User: The target is the bacterial carbon storage regulator, with this sequence: MQNTDKIKVVTESGQSLEVLVTSISAEAIWVLIGEGPHSSKCKLEPTRNGLAYAGSIMGREIIYQRSVKNVREELAQKGQGGASHRWKR
The starting minibinder is: MSSIEEKMFAELQKYFPAFSRRVFREMMRFLRREARRLSEKKLKKEFLDEYFKYKPNSTEKLASEKFEVMLRLYRKYLGN

Predicted complex (target, then binder):
Amino acid sequence: MQNTDKIKVVTESGQSLEVLVTSISAEAIWVLIGEGPHSSKCKLEPTRNGLAYAGSIMGREIIYQRSVKNVREELAQKGQGGASHRWKR
Amino acid sequence: MSSIEEKMFAELQKYFPAFSRRVFREMMRFLRREARRLSEKKLKKEFLDEYFKYKPNSTEKLASEKFEVMLRLYRKYLGN
């Protein structure tokens, strides 16, 4: 995983942390928290109002403050760029 | 908060360490008012609606987890 695939999430107490994105779609963002063999996988799902994605790790809520609409728009832009690259993999 | 509610809050924090004392008091006040009047299905729906007023950036799944633990604590300490 490259460091360029990191996003900033916020805990309930207001602490920010960077987490690695393993997959991203409008419906779910999967992240890894921690490093190496002790990393934990966490699913972030849209909030009820669609203005953020939220999940939980060890009983603590974490929030990615991006709307579903913005994520869709960003994915569509990258898909247009990706389509012009013709990803072979 | 009463000594019983302090014990309930301490137990709640074992599941959700960052749970706000203020939100706990408001949601416990809601449960004291409604838990014996409503079916569990209706209670859950109204609990979640109330909870989202305090935690709009939560999800249905995460809020439901709080409901299950808080209802269990309510029944353990304040139910019959």

Expert: Every structure and binding effect discussed here is a computed prediction, not a measurement.

User: What does N57→F, in a binder loop, do in the first round?

Expert: The modelled interface improves greatly. N57 lies against only the target's I63, whereas F57 also reaches L51 and A52, so the ring probably covers a hydrophobic patch that asparagine leaves exposed. Nearby, the backbones of binder P56 and S58 gain hydrogen bonds to target N49 and R48, respectively. This becomes the parent sequence.

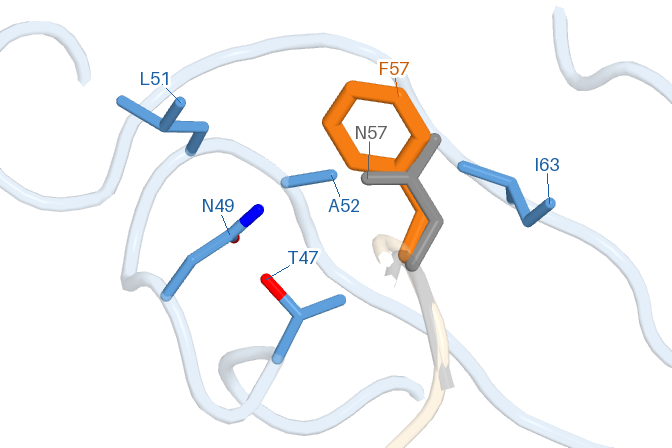
N57→F beside target L51, A52 and I63, with the old side chain in gray, the new one in orange and target residues in blue. Here and below, any dashes link polar atoms that lie close in one sampled model; the text counts only contacts that most of the models share.

User: What about F57→W at the same position?

Expert: Predicted affinity falls sharply. Tryptophan meets the same target residues, L51, A52 and I63, so the contacts do not explain the loss. Its larger ring system may fit the patch less well. F57 stays.

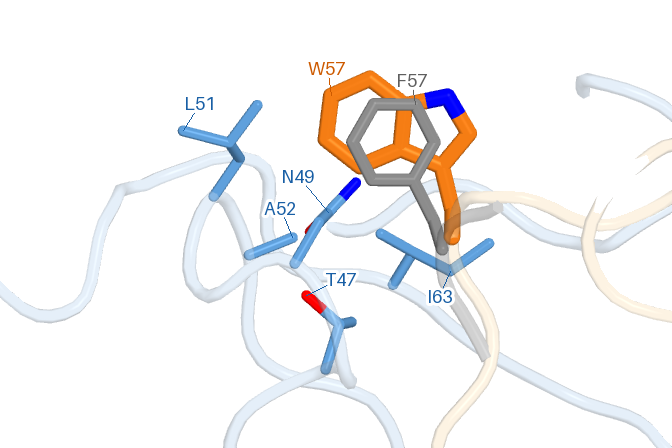
F57→W with target L51, A52 and I63.

User: How does the binder fare with A18→K in a loop, plus E60→H and L62→I in helix 4?

Expert: It is expected to be a much weaker binder, with no reliable placement on the target. In the parent sequence, A18 rests against target E12, E60 forms a salt bridge with target R48, and L62 sits on target A54, G55 and E61. Losing the acid or reshaping the leucine could matter, but the effects cannot be separated. None is kept.

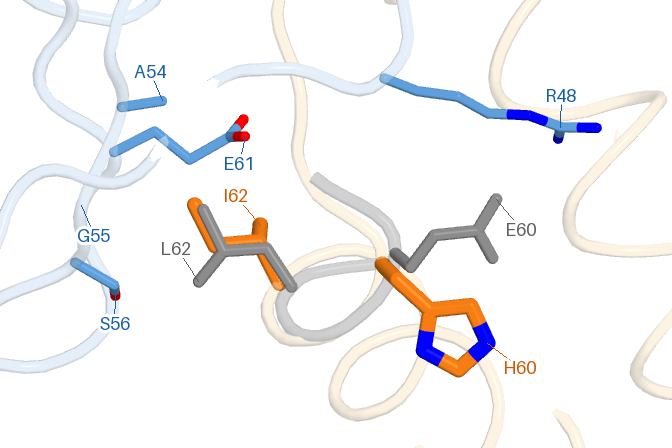
L62→I and E60→H with target R48, A54, G55 and E61.

User: The next round combines S3→E in helix 1 with F57→Y and T59→S in the loop. What happens?

Expert: The modelled interface deteriorates badly, so the parent sequence stands. Position 3 stays off the target, Y57 keeps the phenylalanine's partners, and S59 adds a backbone hydrogen bond to target E61. Binder K66 also gains a salt bridge with target E12. However, binder S58 loses its backbone bond to R48, and L62 slips from target A54 and G55 toward S56. The new polar contacts apparently do not make up for this shift.

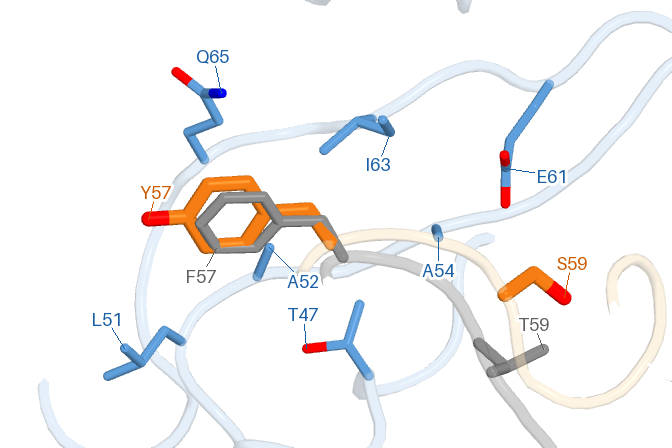
F57→Y and T59→S with target L51, A52, A54, E61 and I63.

User: And the loop replacements F16→K and K55→Q, together with L62→F?

Expert: This set is predicted to be very harmful and is discarded. No dependable complex emerges, so only the old contacts offer clues. F16 grazes target G59, and K55 makes a salt bridge with target E12 that neutral glutamine cannot reproduce. A ring at 62 may also be too bulky where leucine lies close to target A54 and G55.

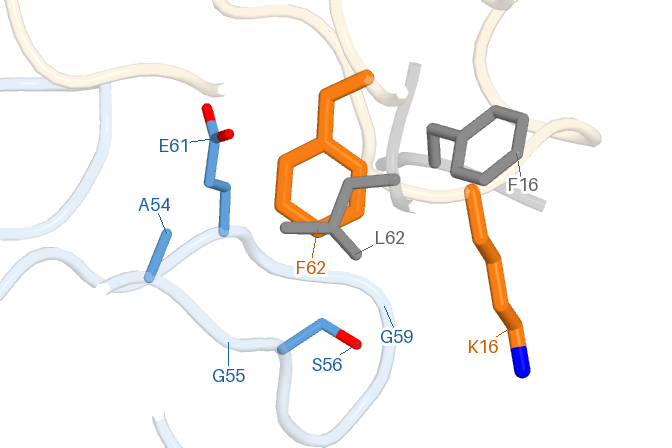
L62→F and F16→K with target A54, G55, G59 and E61.

User: What follows from D49→E in helix 3, along with F57→A and E60→R?

Expert: Predicted affinity drops steeply, and the binder's position becomes uncertain. Binder D49 and E60 both pair with target R48 in the parent sequence. E49 keeps its charge, but R60 would put a positive group near that arginine, while A57 gives up the ring covering the hydrophobic patch. Either could contribute, and the set is dropped.

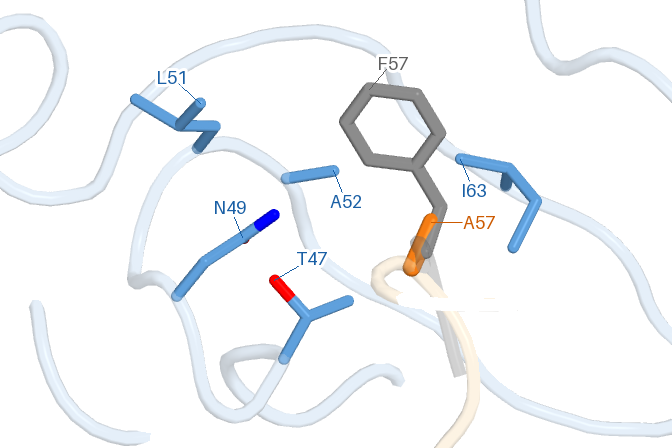
F57→A with target L51, A52 and I63.

User: Suppose the replacements are F57→D, E60→A and L62→T?

Expert: The variant is predicted to bind far more weakly and is set aside. There is no trustworthy arrangement to inspect. Aspartate would bring a charge to the target's nonpolar L51, A52 and I63, alanine cannot pair with target R48, and threonine offers less hydrophobic surface than leucine. All are plausible costs.

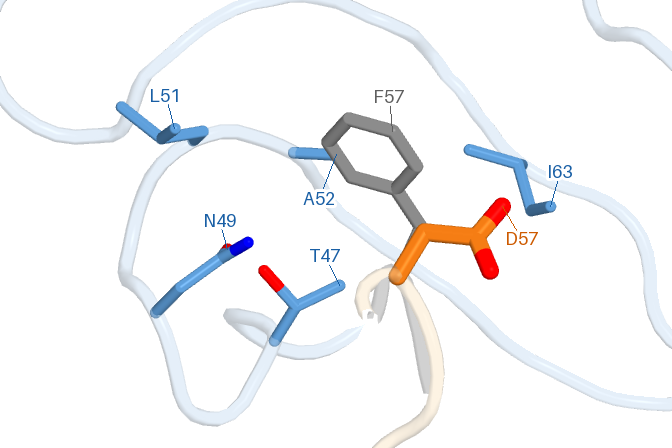
F57→D near target L51, A52 and I63, with the variant laid onto the earlier design's pose.

User: How about L48→I in helix 3, with K55→A and P56→T in the loop?

Expert: The modelled interface deteriorates. Binder position 48 only brushes target R48 with either side chain. A55 loses the salt bridge to target E12, and T56 loses the proline's backbone hydrogen bond to target N49, perhaps because the loop is less rigid. The parent sequence is retained.

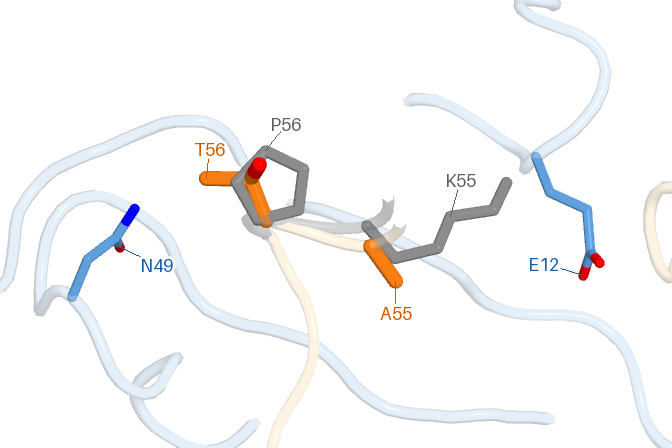
P56→T and K55→A with target E12 and N49.

User: What is the result of S58→H, K61→R and L62→H, where the loop runs into helix 4?

Expert: A much weaker binder is expected, with no well-defined binding mode, and nothing carries forward. Binder S58 normally hydrogen-bonds to target E61 and, through its backbone, to R48, while K61 has only slight contact with target E45. Histidine may crowd the serine's site or be too polar for the leucine's. The arginine cannot be judged separately here.

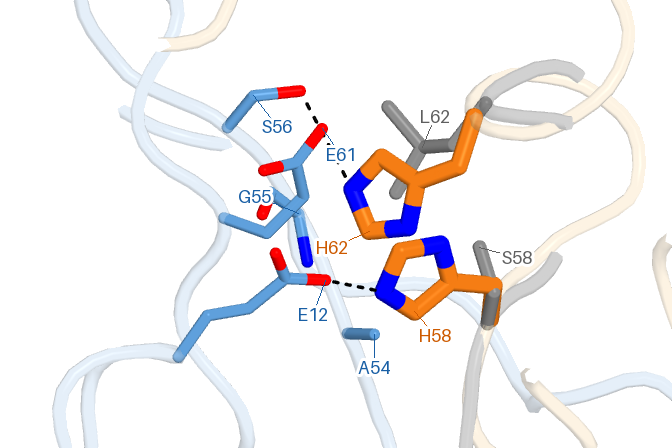
L62→H and S58→H with target A54, G55 and E61.

User: What about K7→R in helix 1, M27→L in helix 2 and K61→R?

Expert: Predicted affinity rises, and this becomes the parent sequence. Positions 7 and 27 make no lasting contact with the target. R61 turns the lysine's slight contact with target E45 into a salt bridge, plausibly through arginine's longer reach and broad charged group. Binder Y51 also gains a hydrogen bond to target E61, and T59 settles against E45. R61 is the most direct explanation, though it is not tested alone.

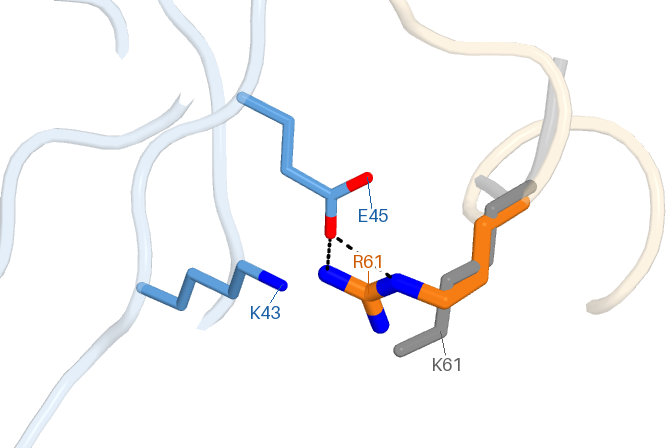
K61→R with target K43 and E45.

User: What does A18→G do by itself?

Expert: It is predicted to be harmless, with no clear benefit. Alanine only skims target E12 and R60, and glycine still skims R60. Binder P17 gains a backbone hydrogen bond to R60, while F57 loses touch with target A52. The methyl group seems to contribute little, and A18 stays.

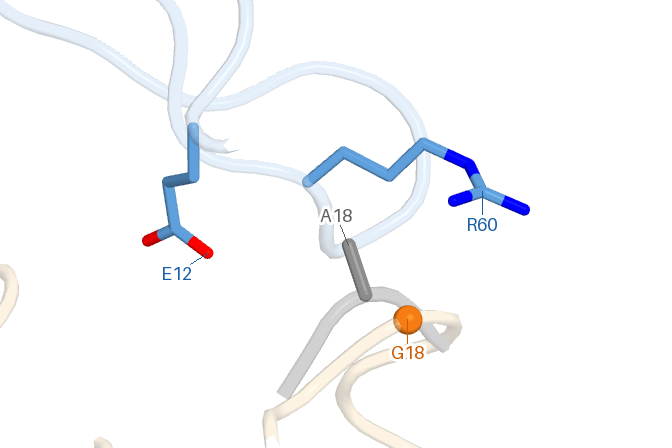
A18→G with target E12 and R60.

User: And if F16→W, A18→D and L48→I come together?

Expert: That design is predicted to bind more weakly and is not kept. W16 lies on target G59 as phenylalanine does, and I48 remains marginal. D18 makes a new salt bridge with target R60, but binder S58 loses its hydrogen bond to E61 and T59 leaves A54. An added charge pair may be worth less than the contacts disturbed elsewhere.

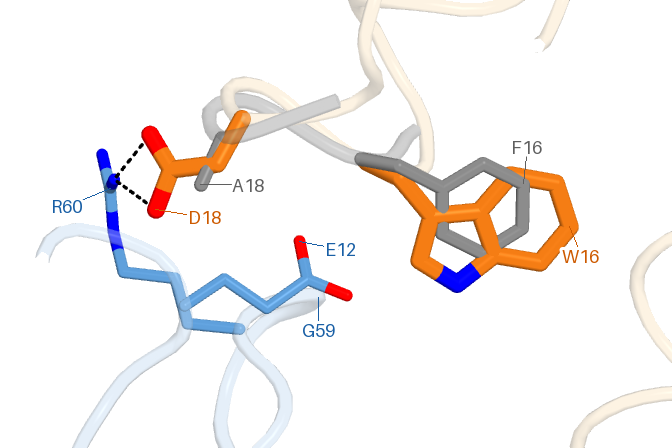
A18→D and F16→W with target E12, G59 and R60.

User: What happens with F52→E in helix 3, plus R61→V and L62→T?

Expert: The modelled interface deteriorates severely. E52 trades the ring's packing against target R48 for a salt bridge, and the backbone of binder L48 gains a hydrogen bond to that arginine. But V61 cannot pair with target E45, T62 no longer reaches A54, and binder S58 loses its bond to target E61. These losses around the start of helix 4 probably outweigh the gains, and the parent sequence holds.

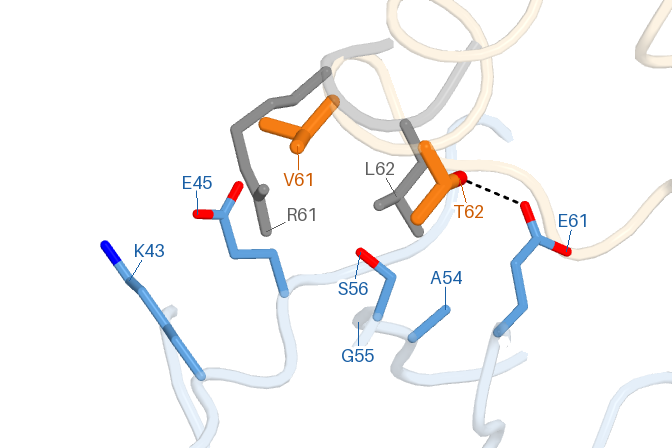
L62→T and R61→V with target E45, A54, G55 and E61.

User: What comes of A18→L, M28→I in helix 2, and L48→F?

Expert: The combination is predicted to be helpful and becomes the parent sequence. L18 lies against target E12 and R60, which alanine hardly reaches, perhaps using the nonpolar stems of those charged side chains. I28 stays off the target, and F48 only grazes target R48. The gain comes despite binder F57 leaving A52 and T59 leaving A54, and no single replacement can be credited.

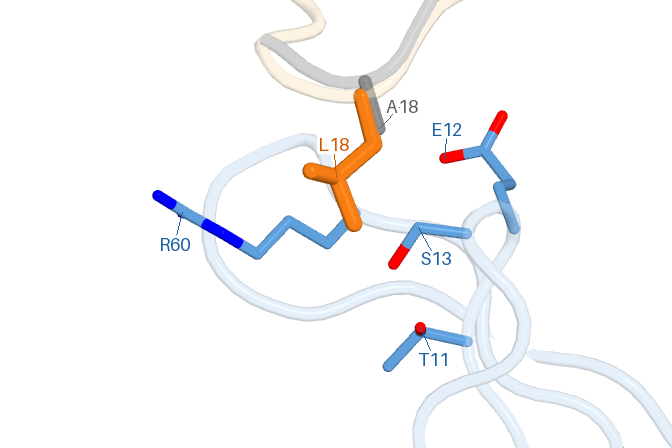
A18→L with target E12 and R60.

User: How do F16→Y, K55→L and F57→N work out?

Expert: Predicted affinity falls a long way. Y16 keeps the contact with target G59, but L55 gives up the salt bridge to E12. Where F57 presses against target N49, L51 and I63, asparagine makes only glancing contacts. The binder also loses D49's bridge to R48, S58's bond to E61 and L62's contact with A54, suggesting a general loosening. The set is dropped.

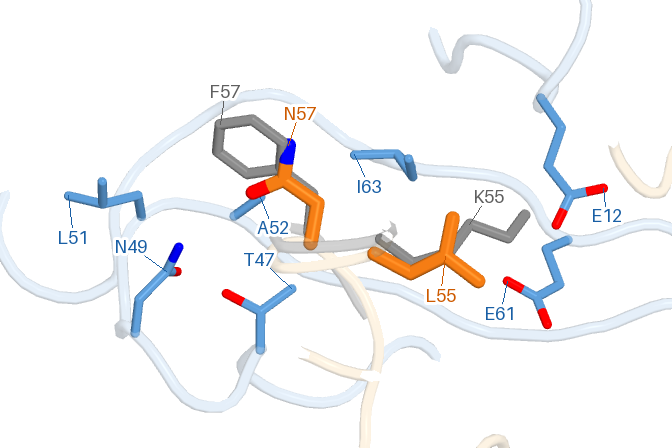
F57→N and K55→L with target E12, N49, L51 and I63.

User: And Q13→R in helix 1, with L18→G and F57→L?

Expert: Predicted affinity is essentially unchanged, so the parent sequence remains. Position 13 is off the interface, G18 only skims target E12 and R60, and L57 keeps I63 while losing N49 and L51. The reduced contacts do not explain the even result. It suggests that leucine can serve at 57, at least in this combination, and that L18 is not essential.

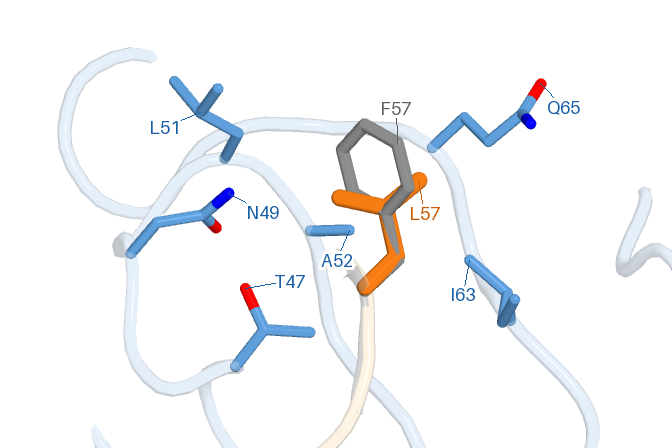
F57→L with target N49, L51 and I63.

User: Which design is best overall, and what does this target want from a binder?

Expert: The best carries K7→R, A18→L, M27→L, M28→I, L48→F, N57→F and K61→R. It has a confidently modelled interface and is predicted to bind far more tightly than the start.

Its sequence is: MSSIEERMFAELQKYFPLFSRRVFRELIRFLRREARRLSEKKLKKEFFDEYFKYKPFSTERLASEKFEVMLRLYRKYLGN

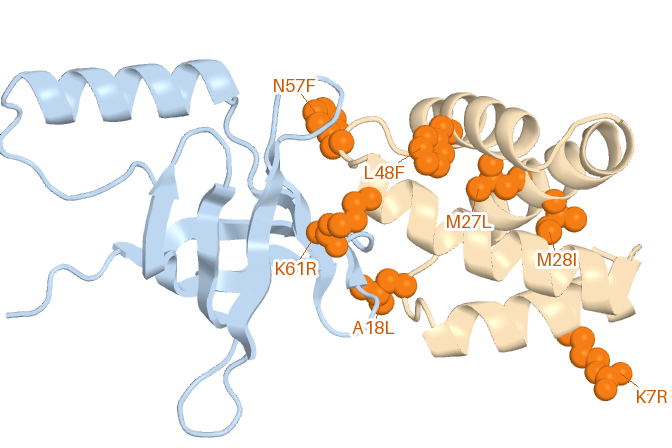
The final complex, with the target in pale blue, the binder in pale orange and side chains that differ from the start as orange spheres.

The predictions favor a medium-sized hydrophobic side chain at binder position 57, facing target L51 and I63. Phenylalanine has the clearest support, and leucine appears tolerable. Tryptophan is disfavored, as are the combinations containing tyrosine, alanine or a small polar residue there. They also favor keeping L62 against target A54, G55 and E61, although its replacements all come with other changes.

Around this core, the preferred design matches the target's charges: binder K55 with E12, R61 with E45, K66 with E61, and D49 with R48, which binder F52 also covers. Every set that removes the acid at binder position 60 fares poorly. Binder P56 and S58 supply backbone hydrogen bonds to target N49 and R48, while S58 and Y51 bond to E61. Binder F16 and P17 provide nonpolar contact at the target's G59–R60 loop, and neighboring position 18 accepts glycine, alanine or leucine.

Above all, the predictions argue against disturbing the binder's stretch from 55 to 62, even in exchange for a new salt bridge elsewhere.